# A nanobody against a bacterial HEPN domain-containing protein

The target is a bacterial HEPN domain-containing protein: MKSKLDKILYWFELAVYDMETARAMLKTRRYLYVGFMCHQVIEKSLKAYYWYRKGAEPPYSHNLLLLAGKSGIDPVMTDEQRKLLYTLMPLNIKTRYPDDKEMLLKSLTYNRCRSIVKETEDLKKWIKKQLLL

The starting nanobody, numbered sequentially rather than by an antibody scheme: QVQLVESGGGLVQAGGSLRLSCTASGYTQSLPRMAWYRQAPGKERELVAAIARDLFAMYADSVKGRFTISRDNTKNTVSLQMDSLKPEDTAVYYCNAVEFDYAPPKQYHFWGQGTQVTVSS

Modelled complex:
């Protein structure tokens, strides 16, 4: 049986791996997958925080706003961090219709994806710091 | 194939200190995570402390403030400084390392053979 600490590390270490994948997708200009991987980074980071805060299985959900709310992290997030959650929500391309993906791709430039990657890494690191409290 | 070798266990009186060490061989890059687990007689193996490649560390509540984990990424060596030892810290301590499969990402655990720590009253 895995402990609470094992569960926290499991989710957060997968988030770290997905962060490396997001950087690789940026380098190879796979912008839809940059967006998707950044969404996955934050989803897994929030699930690790949920284990830390609640000591129980997080909701089975890809909804970043729901995870932030249920985990109890939302009240201590900045408005800029919340804006990132809104930015990442539509980038979970596994749940989007094809026409929506085409429109989304048109908006994803290299510079925008680079900014999203930086903001995602910063939020992941900030969430990691909350695991020490 | 990663091989882990622990050292530093032994017998110590309550309130004393021990330092465990573990070196990973068969791997030249730094491992994503190294850790110490322990198993007391009749109990399940439990995570004591873990430390990531970037030196971020987490501890079980039962050892916070008394144990300190550290690592040397160039040697793939992890250490556990155990201070203020209590009889309930008596266990076999296992070195652990984690690596990822490349596709799909899965965690793989490697284990040492264990070193006995005994804390007498």
């Amino acid at each position: 049986m895995k402990s609470k600490l094992d569960k926290i590390l499991y989710w957060f270490e997968l988030a770290v791996y997905d962060m490396e994948t997001a950087r690789a997708m940026l380098k190879t200009r796979r912008y839809l997958y940059v967006g998707f991987m950044c969404h996955q980074v934050i989803e897994k980071s929030l699930k690790a925080y949920y284990w830390y805060r609640k000591g129980a299985e997080p909701p089975y959900s890809h909804n970043l706003l729901l995870l932030a709310g249920k985990s109890g992290i939302d009240p201590v997030m900045t408005d800029e961090q919340r804006k990132l959650l809104y930015t990442l929500m539509p980038l979970n391309i596994k749940t989007r219709y094809p026409d929506d993906k085409e429109m989304l791709l048109k908006s994803l430039t290299y510079n925008r994806c680079r900014s999203i990657v930086k903001e995602t890494e910063d939020l992941k690191k900030w969430i990691k710091k909350q695991l020490l409290l | 194939q990663v091989q882990l070798v622990e050292s530093g266990g032994g017998l110590v009186q309550a309130g004393g200190s021990l330092r465990l060490s573990c070196t990973a061989s068969g791997y030249t890059q730094s491992l994503p995570r190294m850790a110490w687990y322990r198993q007391a007689p009749g109990k399940e193996r439990e995570l004591v402390a873990a430390i990531a490649r970037d030196l971020f560390a987490m501890y079980a509540d039962s050892v916070k403030g008394r144990f300190t984990i550290s690592r040397d990424n160039t040697k793939n060596t992890v250490s556990l400084q155990m201070d203020s030892l209590k009889p309930e810290d008596t266990a076999v301590y296992y070195c652990n390392a984690v690596e990822f499969d490349y596709a799909p990402p899965k965690q793989y655990h490697f284990w040492g053979q264990g070193t006995q720590v005994t804390v007498s009253s």

All structures and outcomes here are computed, and none has been measured in an experiment.

## CDR3 and the surface around the target's Y17

Compared with the starting design, our first template, the candidate carrying A52L/P105Y/Q107H shows a large loss of predicted affinity. In the template, A52 has no lasting target contact, P105 rests on the target's Y17, and Q107 hydrogen-bonds to its E13. The candidate cannot be placed reliably on the target, so there are no new contacts to tell us which mutation is responsible.

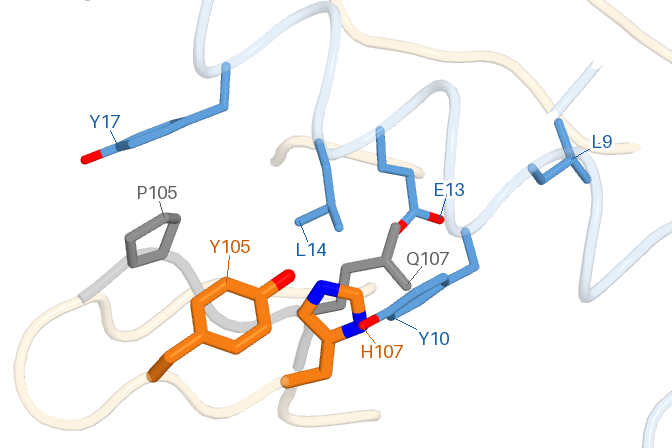
Q107H and P105Y near the target's Y10, E13, L14 and Y17, with old side chains gray, new ones orange and target residues blue. Only one of the repeated predictions is pictured each time, with dashes for its possible hydrogen bonds; the text follows the consensus of the predictions, so the two can differ.

For A52L/F100I/P105Y, the computed verdict is a heavy loss. F100 had covered the target's E13, L14 and Y17, and again no trustworthy complex emerges. Both candidates share A52L and P105Y. Replacing a rigid proline with a bulky tyrosine could upset CDR3, but neither mutation is isolated.

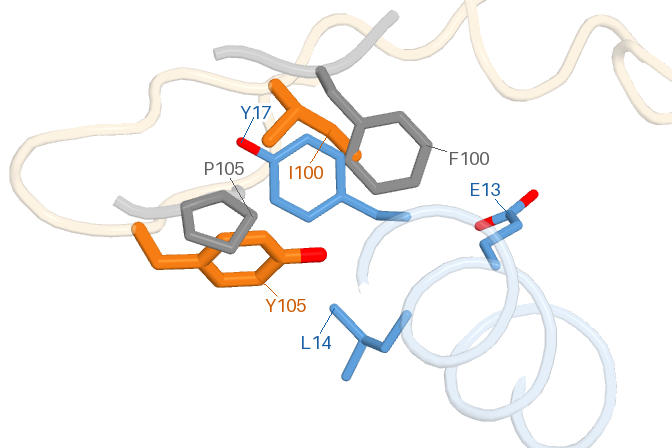
P105Y and F100I beside the target's E13, L14 and Y17.

Taken together, F100I/Y102P/P105R appear to disfavor binding strongly in the prediction. I100 keeps only the target's Y17 from the phenylalanine's contacts, and P102 leans on that ring where Y102 made a backbone hydrogen bond. R105 leaves Y17 for a salt bridge with the target's D18, but comes close to its K44, where repulsion may offset the benefit.

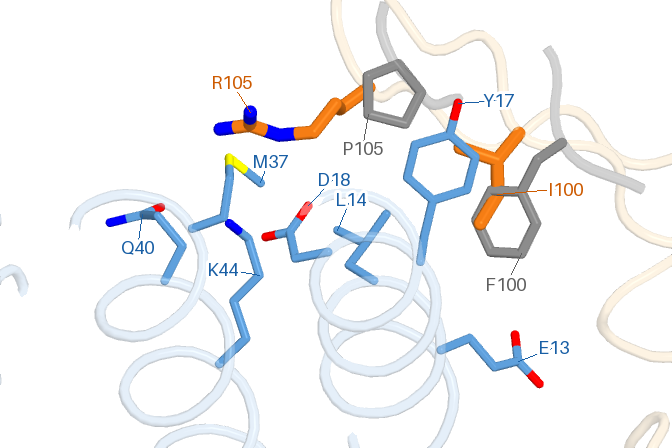
F100I and P105R with the target's E13, L14, Y17, D18 and K44.

Consider F100I/Y102P/Q107H: predicted affinity is raised, and this becomes the template. I100 lies against the target's E13 and Y17, while P102 only grazes Y17. H107 keeps the glutamine's hydrogen bond to the target's E13 and adds contact with its Y10 and L14, plausibly because a flat, polar ring can do both jobs. The previous candidate also had F100I/Y102P, so the difference lies in gaining histidine at 107, keeping proline at 105, or both.

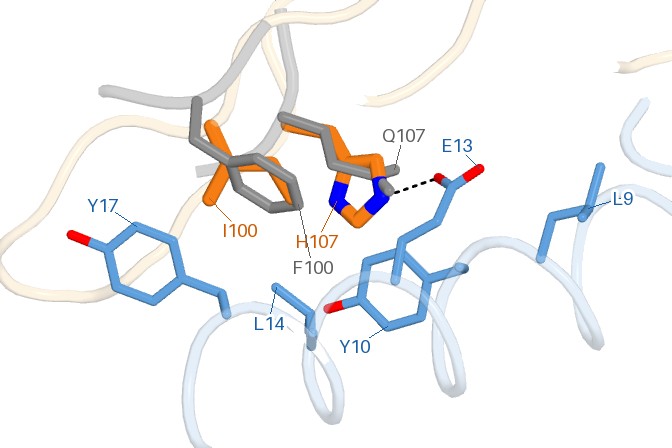
Q107H and F100I against the target's Y10, E13, L14 and Y17.

## CDR2 and the neighboring loops

Let's talk about D54Q/F56E, which is predicted to hurt binding badly. In the template, D54 forms a salt bridge with the target's K128, and F56 lies against that lysine and the target's L132. No dependable binding mode remains. Glutamine lacks the charge for the bridge, and glutamate is a poor partner for leucine, so either could be at fault.

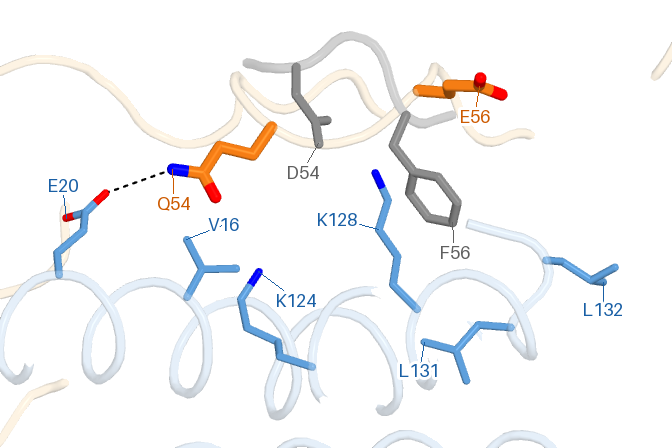
D54Q and F56E near the target's K124, K128, L131 and L132.

Against the template, the binder carrying P32I/A52L shows a gain in predicted affinity, and both mutations are carried forward. Neither old residue held a steady contact. Now I32 reaches the target's E13, V16 and Y17, and L52 its F12, E13 and V16, so the longer aliphatic side chains seem to cover unused helix surface.

Nearby, the binder's A50 meets the target's L9, and D54 adds contact with V16 and a salt bridge to K124, although P105 lets go of Y17. Leucine at 52 is evidently acceptable here, which shifts suspicion for the first two candidates toward P105Y.

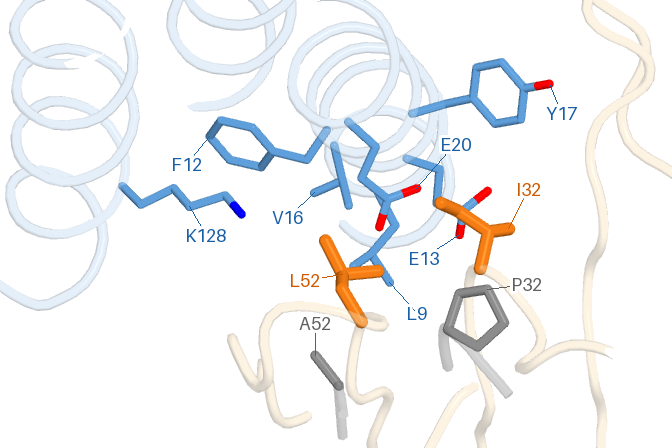
A52L and P32I facing the target's F12, E13, V16 and Y17.

The computed verdict on E99D/K106E/H107Q is a loss. The binder's positions 99 and 106 make no steady target contact before or after. H107 had nestled against the target's Y10, E13 and L14, hydrogen-bonding to E13 and the Y10 backbone, and the restored glutamine keeps none of this. That is the likeliest cause, though the other mutations could alter the loop indirectly.

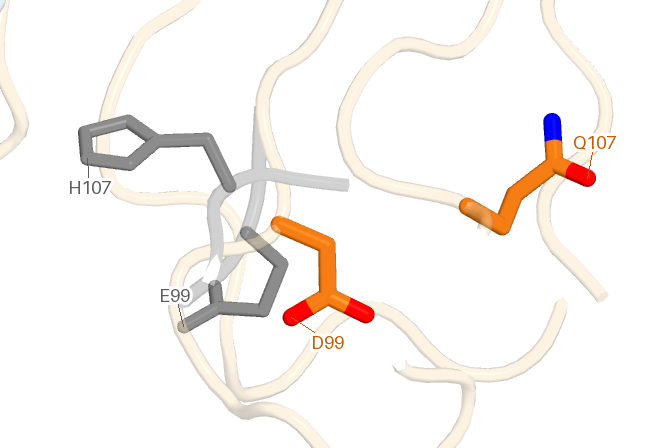
H107Q and E99D, with the old binder laid onto the new pose and no target residue near enough to draw.

As a set, R53N/D54I/F56Y appears strongly unfavorable for predicted binding. The template's R53 pairs with the target's E20, and D54 with its K124 and K128, so neutral replacements remove the charges behind all these salt bridges. Tyrosine also adds a hydroxyl where F56 meets the target's F12, K128 and L132. Without a reliable complex, we cannot separate these effects.

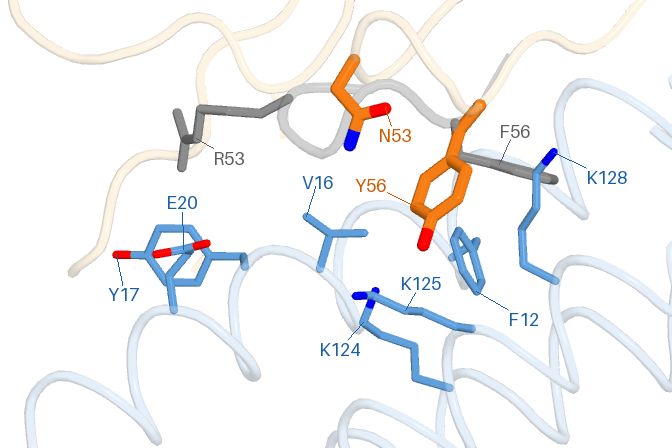
F56Y and R53N near the target's F12, E20, K124 and K128.

With I32R/M58F/H107I, expected affinity is sharply lowered. The candidate finds no convincing placement, so we can only reason from the template. Arginine brings charge to I32's snug site, and isoleucine cannot make H107's hydrogen bonds. The flexible M58 fits among the target's L5, I8, L9 and L131, where a rigid ring may sit less comfortably.

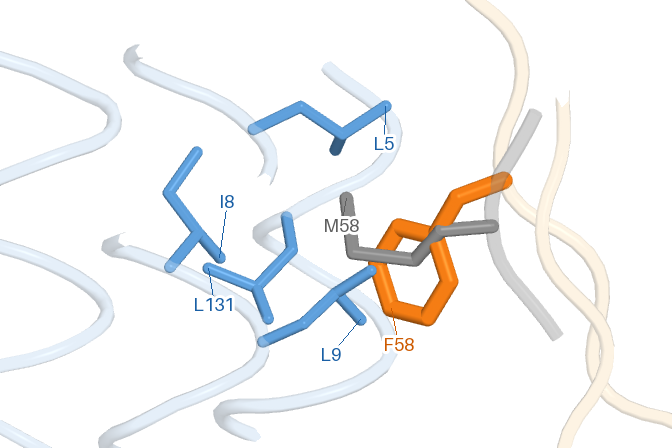
M58F among the target's L5, I8, L9 and L131.

Turning to L52Q/M58V/I100Y, the prediction is that it hurts binding severely. Glutamine puts a polar amide where L52 meets the target's F12 and V16, and valine may be too short for M58's leucine-rich patch. Tyrosine adds bulk where I100 touches the target's E13, L14 and Y17. These remain guesses, since the complex is too uncertain to read.

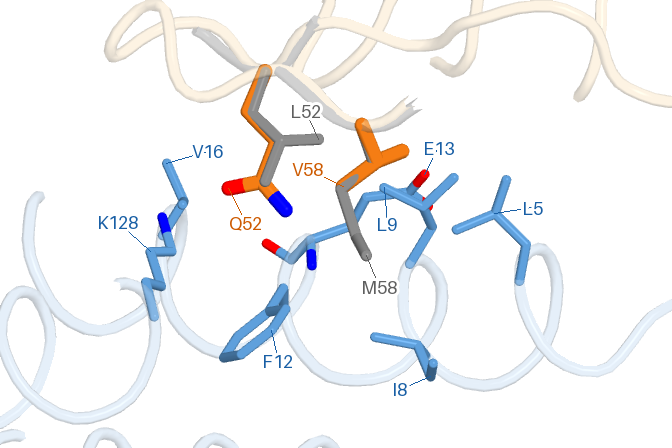
L52Q and M58V, laid onto the template's pose, near the target's L5, I8, L9, F12 and V16.

Relative to the template, the binder carrying I32V/L52P/A57S shows a loss of predicted affinity. V32 merely brushes the target's E13, and P52 touches its L9 in place of F12, E13 and V16. S57 gives up alanine's faint contact with the target's L132. The binder's D54 also loses its salt bridges, gaining a backbone hydrogen bond to the target's K128 instead. The smaller side chains probably cover the helix less well, and proline may reshape CDR2.

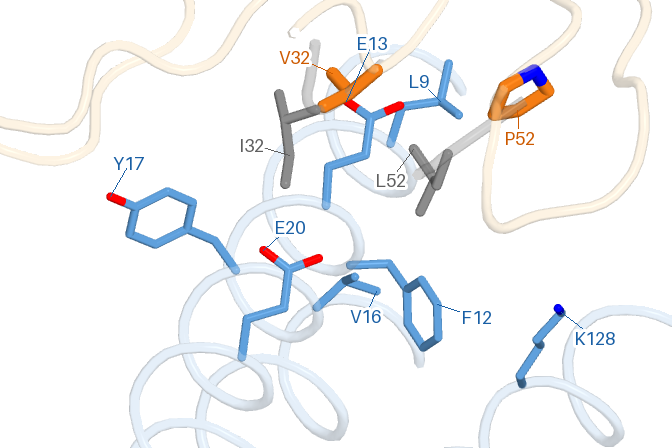
L52P and I32V beside the target's L9, F12, E13, V16 and Y17.

For L52F/R53N/P102L, the verdict is a large predicted loss. F52 retains leucine's contacts and adds the target's L9, but N53 has no salt bridge to its E20, and L102 only skims its Y17. The binder's D54 loses the target's V16 and K124, and F56 loses F12. The larger ring may displace CDR2, or the missing arginine may loosen it. Either way, the added contacts do not seem to compensate.

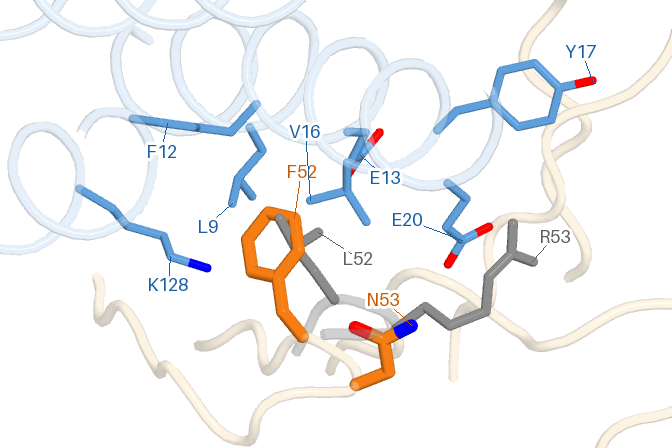
L52F and R53N with the target's L9, F12, V16 and E20.

## The rim of the interface

Together, L55G/P105R/K106E appear binding-neutral in the prediction, and the template stays. The binder's positions 55 and 106 have no steady target contact with either residue. P105 had only grazed the target's L14, and R105 again bridges to its D18 while approaching K44. Attraction and repulsion may roughly cancel, so this arginine is not necessarily harmful, despite the earlier loss that included it.

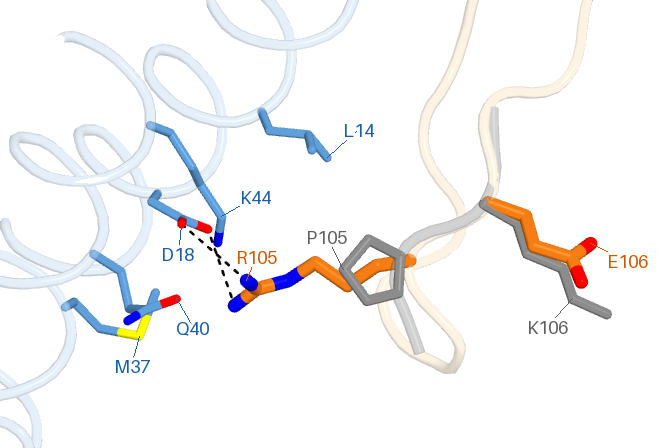
P105R and K106E near the target's L14, D18 and K44.

## CDR2 and the target's K124 and K128

Consider D54K/M58W/P102L: modelled affinity is greatly lowered, and no credible binding geometry is found. Lysine puts a positive charge where D54 paired with the target's K124 and K128, which should be repulsive. Tryptophan may crowd M58's site around the target's L5, I8, L9 and L131, while leucine replaces the proline resting on its Y17.

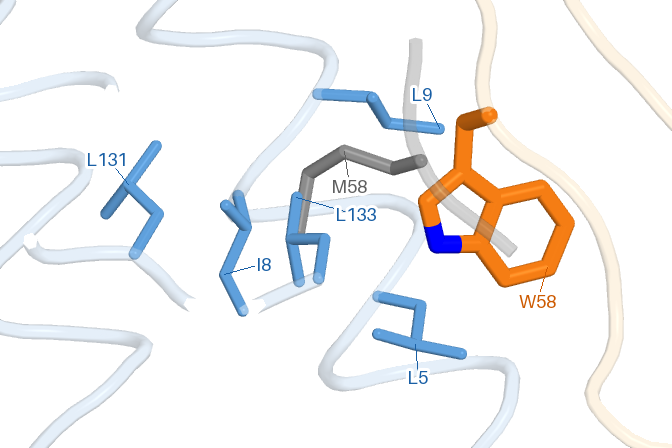
M58W among the target's L5, I8, L9 and L131.

Let's look at L52Y/D54L, which is expected to hurt binding greatly. The candidate has no well-defined position on the target. Tyrosine is bulkier and more polar than the leucine that lay against the target's F12, E13 and V16, and leucine at 54 offers the target's lysines no counter-charge.

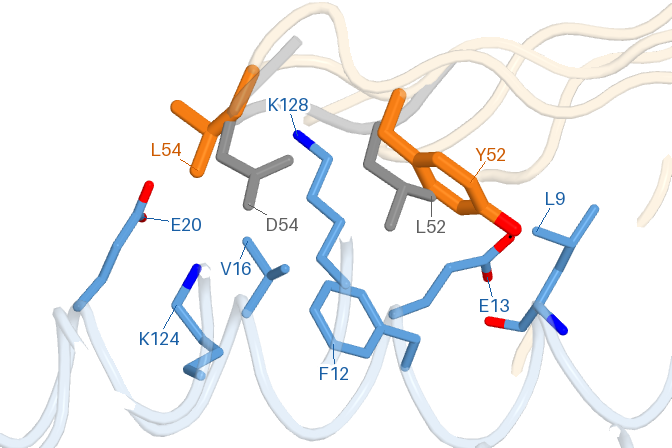
L52Y and D54L near the target's F12, V16, K124 and K128.

Compared with the template, the binder carrying D54L/Y59S shows a large loss of predicted affinity. L54 holds no steady contact, giving up the target's V16, K124 and K128. Serine at 59 just skims the target's L5, as tyrosine did. Elsewhere, the binder's I32 loses the target's Y17, and A50 loses its L9. With so little visible change at 59, this is the clearest hint that D54 matters, although Y59 could also support the nanobody's fold.

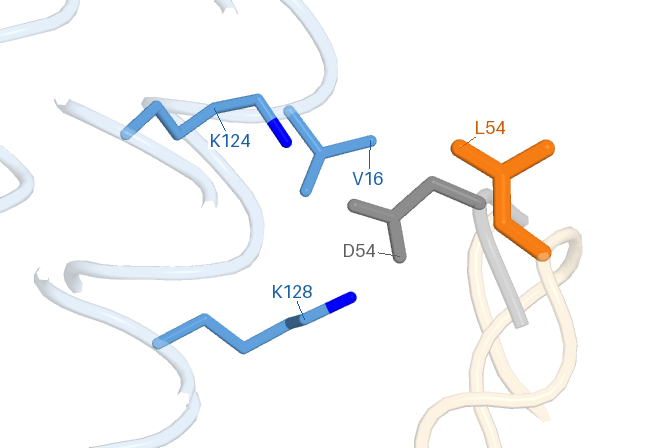
D54L opposite the target's V16, K124 and K128.

The computed verdict on I32R/L52F/F56M is a steep loss. Arginine replaces the isoleucine against the target's V16 and Y17, phenylalanine enlarges position 52, and methionine removes the ring that met the target's F12, K128 and L132. No reliable complex forms in the model. Since one did with F52 earlier, that mutation may not be the whole explanation.

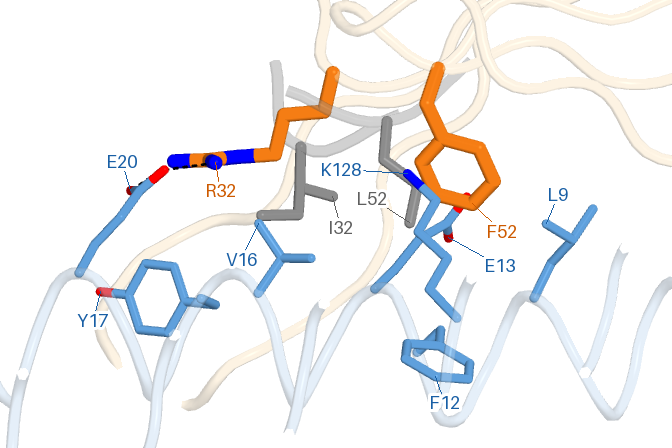
L52F and I32R near the target's F12, E13, V16 and Y17.

## What the target asks of a binder

The best design carries P32I/A52L/F100I/Y102P/Q107H, and is predicted to bind far better than the start, with a confidently modelled interface: QVQLVESGGGLVQAGGSLRLSCTASGYTQSLIRMAWYRQAPGKERELVAAILRDLFAMYADSVKGRFTISRDNTKNTVSLQMDSLKPEDTAVYYCNAVEIDPAPPKHYHFWGQGTQVTVSS

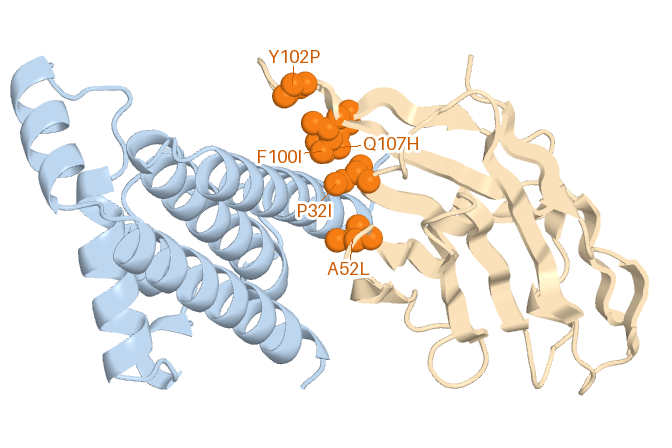
The final complex, with the target pale blue, the binder pale orange and side chains that differ from the start as orange spheres.

The predictions favor medium-sized aliphatic side chains along the target's F12 to Y17 stretch: isoleucine at binder positions 32 and 100, and leucine at 52. Histidine at 107 combines hydrogen bonding with cover for the target's Y10 and L14, while P102 rests on its Y17. The binder's M58 and F56 supply a flexible chain and an aromatic ring for the hydrophobic surface extending to the target's L131 and L132.

Around this core, the predictions favor complementary charges, with the binder's R53 facing the target's E20 and D54 facing its K124 and K128. The binder's R33 pairs with the target's E13, and framework residues Y37 and L47 engage its D6 and L5, though these three were never varied.

What they disfavor is removing the charge at binder position 53 or 54, putting proline, polar or aromatic residues at 52, placing arginine at 32 or tyrosine at 105, and replacing F56, M58 or H107. A new salt bridge beside a like charge brings no evident gain. Every candidate combined mutations, so these preferences are inferences from groups of changes.